Mutations in a minibinder against a gamma-butyrobetaine hydroxylase-like domain

The target is a gamma-butyrobetaine hydroxylase-like N-terminal domain-containing protein from Fibrobacterota.

Target sequence: MLQPKKFFRTPDGKLGVEWNDGTRGACSIRDLRCACPCALCVDEHTGVKTLDDSTVSNDIKLVKVQSVGRYAATLSFSDGHSSGIYPYDKLKDLTDLG

Starting binder sequence: QEELLRPPVGSPKEDARSIMDFMAKARAEGLMRPMRKKFLELARKHARKVGKPAVFDVFDRFIDDPKLSADETLREAERILDQ

Predicted starting complex, target first:
Amino acid sequence: MLQPKKFFRTPDGKLGVEWNDGTRGACSIRDLRCACPCALCVDEHTGVKTLDDSTVSNDIKLVKVQSVGRYAATLSFSDGHSSGIYPYDKLKDLTDLG
Amino acid sequence: QEELLRPPVGSPKEDARSIMDFMAKARAEGLMRPMRKKFLELARKHARKVGKPAVFDVFDRFIDDPKLSADETLREAERILDQ
Repeated sequence: MLQPKKFFRTPDGKLGVEWNDGTRGACSIRDLRCACPCALCVDEHTGVKTLDDSTVSNDIKLVKVQSVGRYAATLSFSDGHSSGIYPYDKLKDLTDLG
Repeated sequence: QEELLRPPVGSPKEDARSIMDFMAKARAEGLMRPMRKKFLELARKHARKVGKPAVFDVFDRFIDDPKLSADETLREAERILDQ
């Protein structure tokens, strides 16, 4: 079962994840915020993204990471947005690109 | 690099607590109904992982009833997990 061993901030300011298989990945904070899967950013019924990426600051910061069971992480951002729950398979996909 | 979090190894009860903490926060922010499907999916994942369908029923009631206490709901989940 894929699970993070740790979350860390990279020297260039990204969210890094070390996975239980020993691999590491990273994703920019802005990309994480723009990929937020919550009902405020993605229509729950259609799956269509409703967040306009242009409203997200290029300087957005990650304030906090918290685990939700062994299944997901919630991310809190400097714009006050903290409603996103990121399943670990989604985080893996996002951090593999970075 | 700066370490932000080492997720706990997690026991069934610790997982139930972190799920409940997030749901309680969402309720306080008026986000329970908009995020209902995500919370039901999370509850199903945990109930399946621990092999106890009644855990889902406990979370499902909390998701749908704003008058249920988060602390009492967590205690009920913990009782089931002790069985």

All structures and outcomes described here are computed from models of the binding interface, not measured.

Round 1. Glu2Arg, in the binder's N-terminal strand, ranks far worse than the starting design. The backbone hydrogen bond to target Arg9 survives, but the salt bridge to that residue is lost. The mutation also puts one arginine beside another, so charge repulsion is a likely part of the cost.

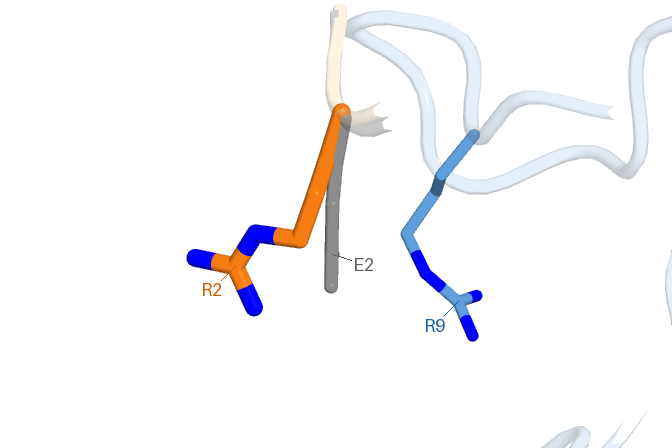
Glu2Arg beside target Arg9, with the old side chain in gray, the new one in orange and the target in blue. Throughout, dashed lines are the polar contacts of just the one model drawn; the text goes by what most predictions agree on, which may be fewer bonds.

Round 2. Pro34Val, in the binder's second helix, comes out ahead in the prediction and is carried forward. Proline only grazes target Ala39, whereas valine rests against both Ala39 and Leu40, suggesting a better nonpolar fit to this loop. Elsewhere, binder Glu3 and Asp15 gain contact with target Lys6 and Tyr71 respectively, while binder Lys37 eases away from target Glu44.

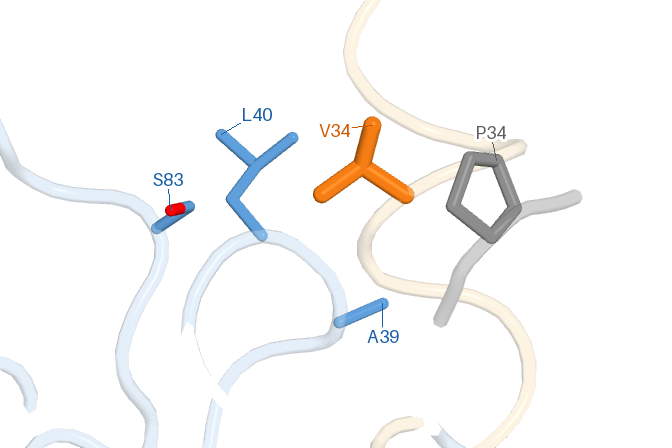
Pro34Val with target Ala39, Leu40 and Ser83.

Round 3. Lys49Asp, further along the second helix, ranks better and joins Val34 in the running best. Lysine holds a positive charge near target Arg70; aspartate forms a salt bridge with it and a hydrogen bond to target Tyr71. Binder Val34 also gains a backbone hydrogen bond to target Ala39. Relief of repulsion, the new bonds or both could account for the gain.

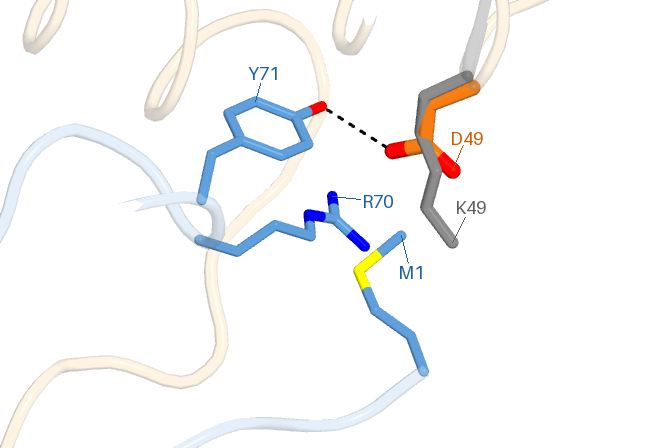
Lys49Asp with target Met1, Arg70 and Tyr71.

Round 4. Glu3Leu, in the strand, comes out far behind in the prediction. Glutamate hardly engages the target, while leucine lies against target Phe7 and Phe8 and bonds to the Phe7 backbone. However, binder Gln1 replaces Glu2 as the backbone partner of target Arg9, and Glu2 turns to target Lys6 and Phe8. The strand appears to slip out of register, which may cost more than the added packing returns.

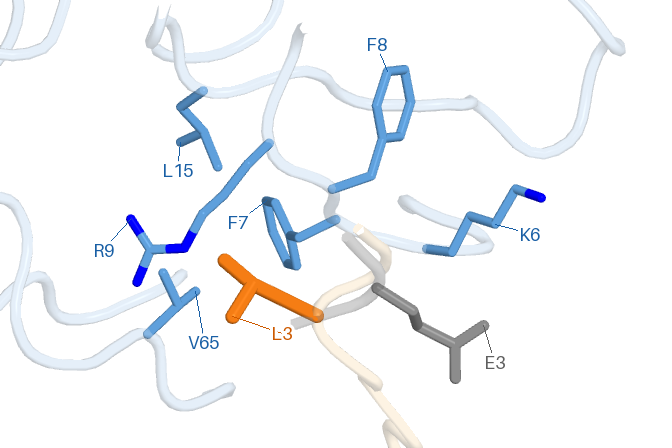
Glu3Leu with target Lys6, Phe7, Phe8 and Arg9 among the surrounding residues.

Round 5. Lys37Gly, in the second helix, is predicted to be harmless, though without benefit, and is not kept. Lysine only brushes target Glu44 in the running best, and glycine has no lasting partner, so there seems to be little to lose.

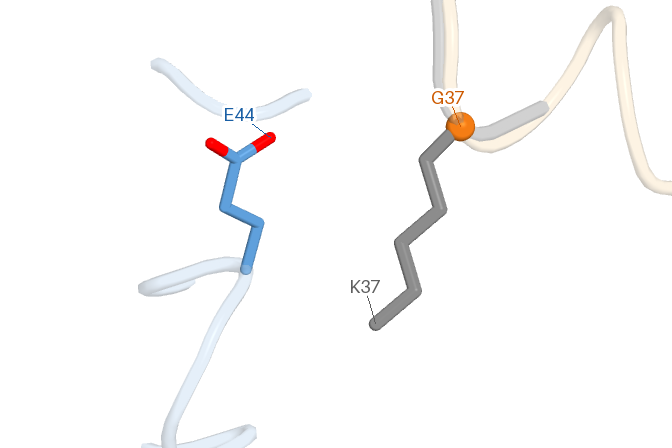
Lys37Gly near target Glu44.

Round 6. Lys38Gly, at the next position, is predicted to be helpful and enters the running best. Lysine lies against target Pro37 and Ile85, while glycine scarcely reaches Ile85. Along the helix, however, binder Glu41, Leu42 and Asp49 gain contact with target Pro87, Tyr71 and Met1 respectively. Glycine usually destabilizes a helix, but removing the long side chain may let this one settle more closely against the target.

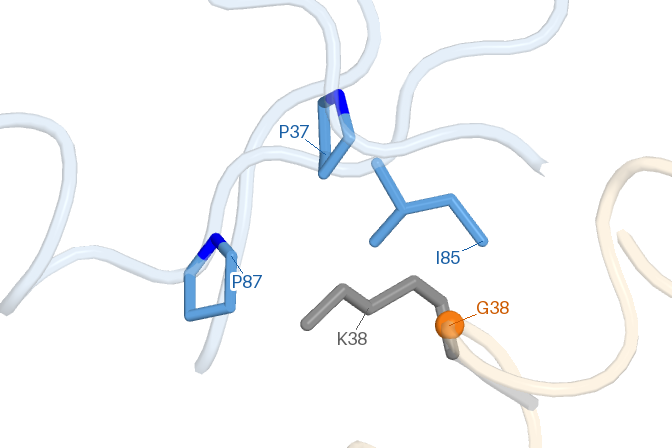
Lys38Gly with target Pro37, Ile85 and Pro87.

Round 7. Leu4Phe, in the strand, ranks worse. Leucine forms a backbone hydrogen bond with target Phe7 and fits among Phe7, Phe8, Arg9 and Val65. Phenylalanine retains only the packing against Phe7, and binder Leu5 and Arg6 lose contacts too. The rigid ring is probably a poor match for a site that accommodates a branched side chain.

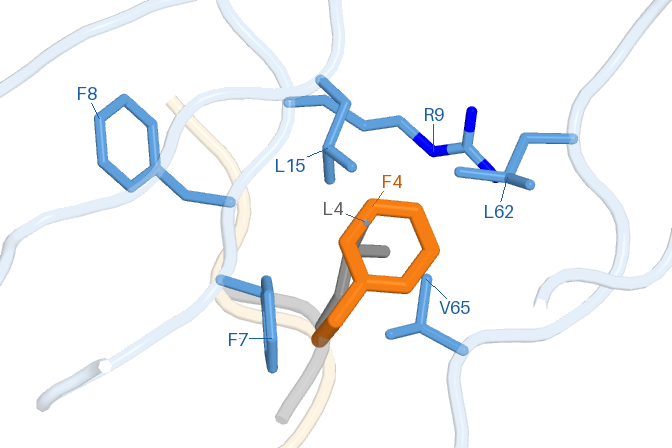
Leu4Phe among target Phe7, Phe8, Arg9, Leu15, Leu62 and Val65.

Round 8. Glu2Asp ranks level with the running best, which keeps its glutamate. The shorter acid preserves the backbone hydrogen bond to target Arg9 but gives up the salt bridge. That bridge therefore looks dispensable, and the large penalty for Glu2Arg more likely comes from introducing a long, positive side chain.

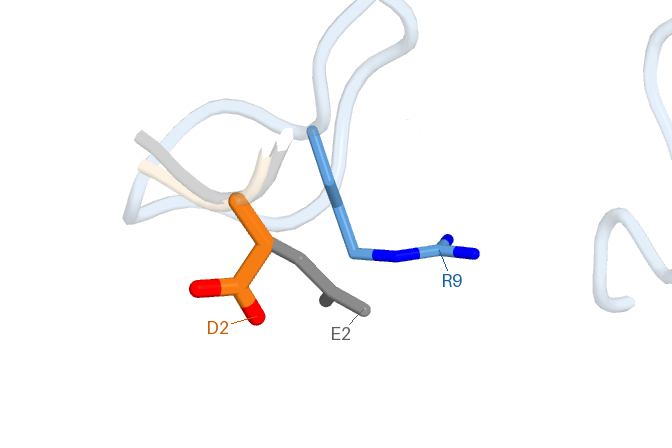
Glu2Asp beside target Arg9.

Round 9. Pro7Trp, in the loop after the binder's strand, is predicted to be very harmful. Proline nestles against target Pro4, Phe7 and Ser67. Tryptophan keeps Pro4 but trades the others for target Lys5 and Tyr88. Binder Leu4 also parts from target Arg9, and binder Gly10 loses its backbone hydrogen bond to target Arg70. Extra bulk and the loss of proline's rigidity may both unsettle the loop.

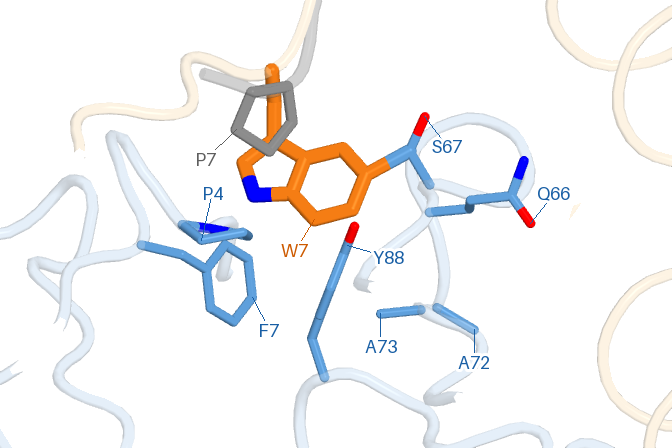
Pro7Trp with target residues including Pro4, Phe7, Ser67 and Tyr88.

Round 10. Phe22Ile, in the first helix, leaves the ranking about the same and is not adopted. Isoleucine still meets target Gln66 and Val68 but falls short of Thr74. Binder Ser18 gains a hydrogen bond to the backbone of target Ser67 and contact with Val68, perhaps offsetting this and other losses, including hydrogen bonds to target Arg70.

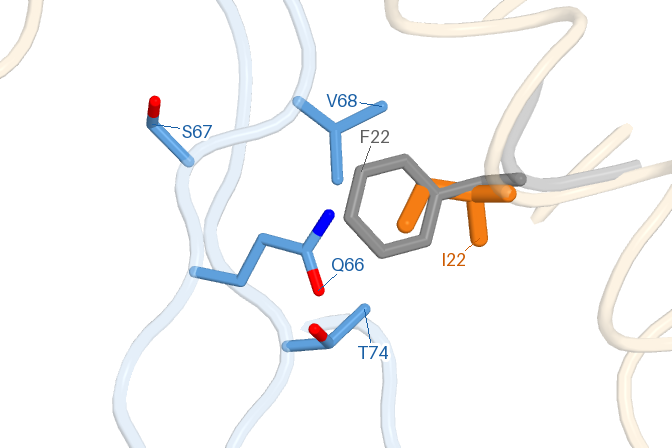
Phe22Ile with target Gln66, Ser67, Val68 and Thr74.

Round 11. Phe22Trp comes out even in the prediction, so phenylalanine stays. The larger ring keeps the contacts with target Gln66, Val68 and Thr74 and adds a hydrogen bond to the backbone of Ser67, which loses its contact with binder Pro7. This patch seems to accept hydrophobic side chains of quite different sizes.

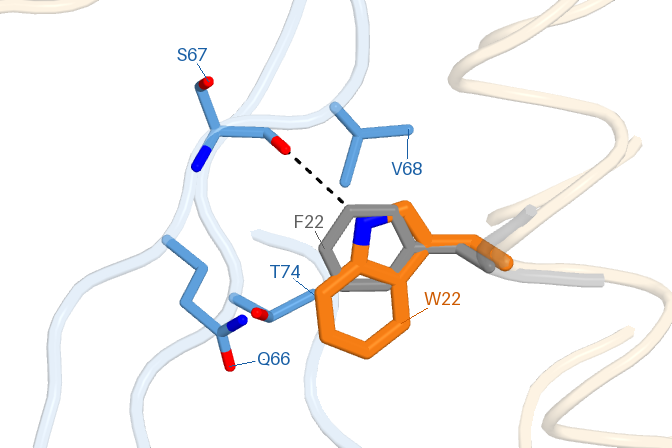
Phe22Trp with target Gln66, Ser67, Val68 and Thr74.

Round 12. Leu4Tyr falls behind the running best. Tyrosine holds the backbone bond to target Phe7 and still touches Phe7 and Phe8, but loses leucine's contacts with Arg9 and Val65. As with phenylalanine, binder Leu5 loses its packing against target Phe7, and binder Arg6 leaves target Lys6. Both results suggest that an aromatic ring here disturbs the adjoining chain.

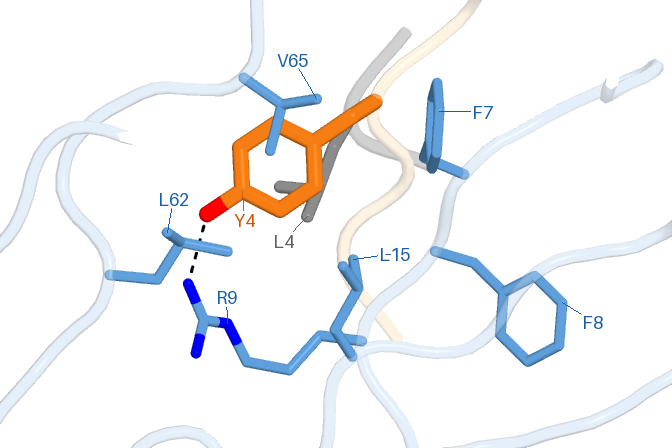
Leu4Tyr among target Phe7, Phe8, Arg9, Leu15, Leu62 and Val65.

Round 13. Gln1Leu makes no appreciable difference to the ranking and is set aside. Glutamine skims target Phe8, Arg9 and Pro11, whereas leucine settles on Phe8; the bond from binder Gly10 to target Arg70 is lost. A nonpolar contact at the tip of the chain may be worth little.

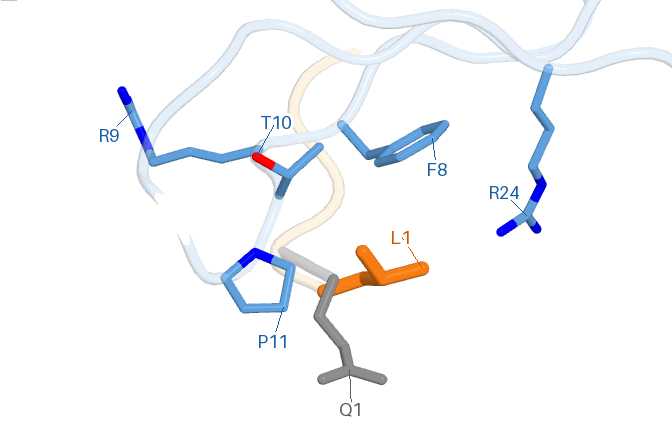
Gln1Leu with target Phe8, Arg9, Thr10, Pro11 and Arg24.

Round 14. His46Met, in the second helix, is predicted to be neutral, and histidine remains. Both side chains lie against target Tyr71, but only histidine forms a hydrogen bond with it. Packing may be enough here, since binder Asp15 and Asp49 also offer the tyrosine polar partners.

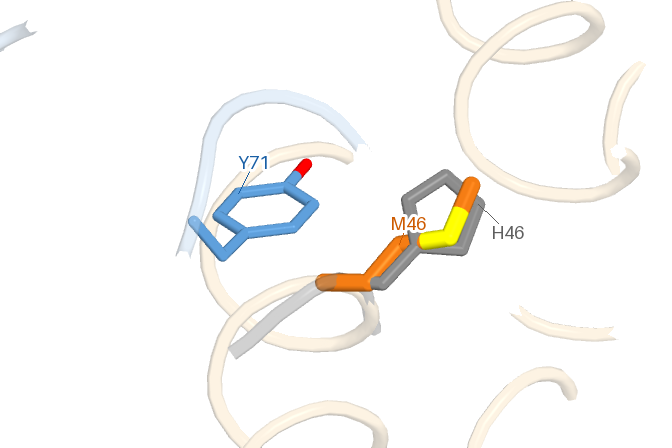
His46Met beside target Tyr71.

Round 15. Asp15Asn, in the first helix, ranks about the same and is not carried forward. Asparagine retains contact with target Gly69, Arg70 and Tyr71 and the hydrogen bond to the Arg70 backbone. The hydrogen bond to Tyr71 disappears, as do the salt bridges to Arg70 from binder positions 15 and 49. This tolerance suggests that Lys49Asp owes its benefit less to its salt bridge than to removing a positive charge or bonding to Tyr71.

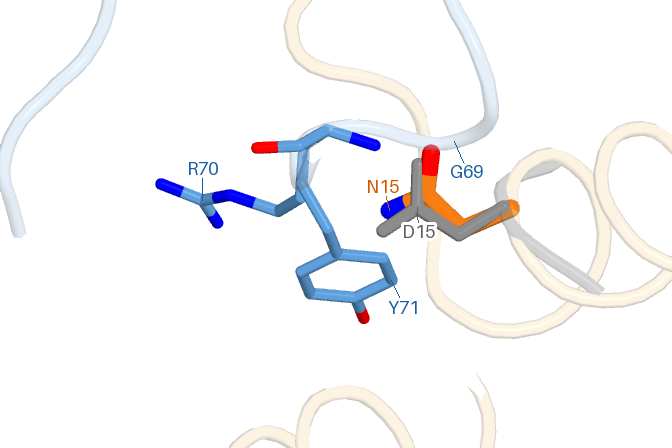
Asp15Asn with target Gly69, Arg70 and Tyr71.

Round 16. Val9Pro, in the loop before the first helix, is predicted to be harmless but no better, and valine stays. Either residue makes only glancing contact with target Gln3 and Arg70. Binder Gly10 again loses its hydrogen bond to Arg70 without evident cost.

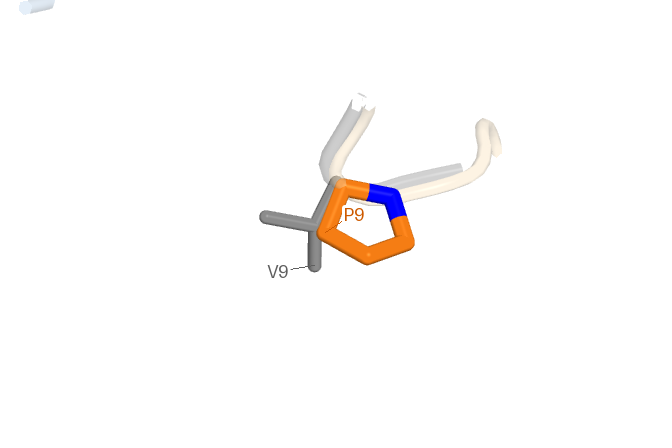
Val9Pro, with no target residue near enough to be drawn.

Round 17. Arg6Tyr, just after the strand, ranks worse. Arginine lies against target Lys6 despite their like charges, while tyrosine finds no stable partner. Binder Leu4, Pro7 and Gly10 also lose contacts with target Arg9, Ser67 and Arg70 respectively. Loosening this segment apparently outweighs any relief of repulsion.

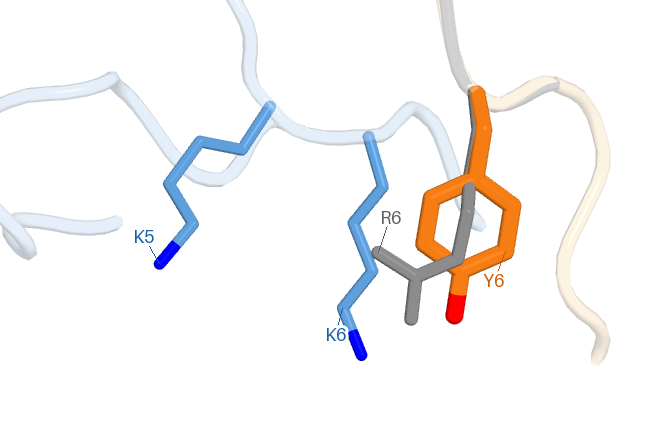
Arg6Tyr with target Lys5 and Lys6.

The best design overall carries Pro34Val, Lys38Gly and Lys49Asp, all in the second helix. It ranks far better than the start, and its interface is predicted with confidence.

Final binder sequence: QEELLRPPVGSPKEDARSIMDFMAKARAEGLMRVMRKGFLELARKHARDVGKPAVFDVFDRFIDDPKLSADETLREAERILDQ

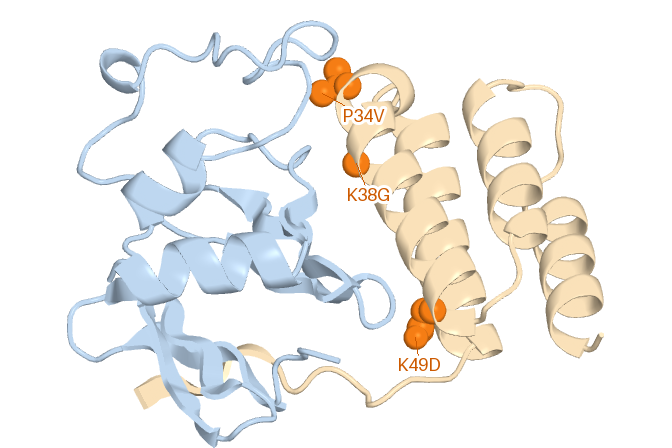
The final complex, with the target in pale blue, the binder in pale orange and the side chains that differ from the start as orange spheres.

The predictions favor a binder strand that pairs in register with target Phe7 and Arg9, through the backbones of binder Glu2, Leu4 and Leu5. This segment and the following loop prefer an acidic residue at position 2, leucine at 4, arginine at 6 and proline at 7. They disfavor arginine at 2, leucine at 3 and the aromatic residues tried at 4, 6 and 7.

Around target Arg70 and Tyr71, the favored arrangement surrounds the tyrosine with binder positions 15, 19, 42, 45, 46 and 49, with aspartate in place of lysine at 49. Avoiding that positive charge appears to matter more than keeping any one salt bridge. Binder position 22 covers target Val68 about equally well with isoleucine, phenylalanine or tryptophan.

Along the rest of the second helix, the predictions favor valine at 34 against the target loop from Cys38 to Leu40, and glycine over lysine at 38. Nonpolar binder residues Met35, Phe39 and Leu42 cover target Ile85, although no mutation tests them. Binder positions 1, 9 and 37 lie at the margin and tolerate the changes tried. Throughout, a new contact is best judged by what it does to the neighboring ones.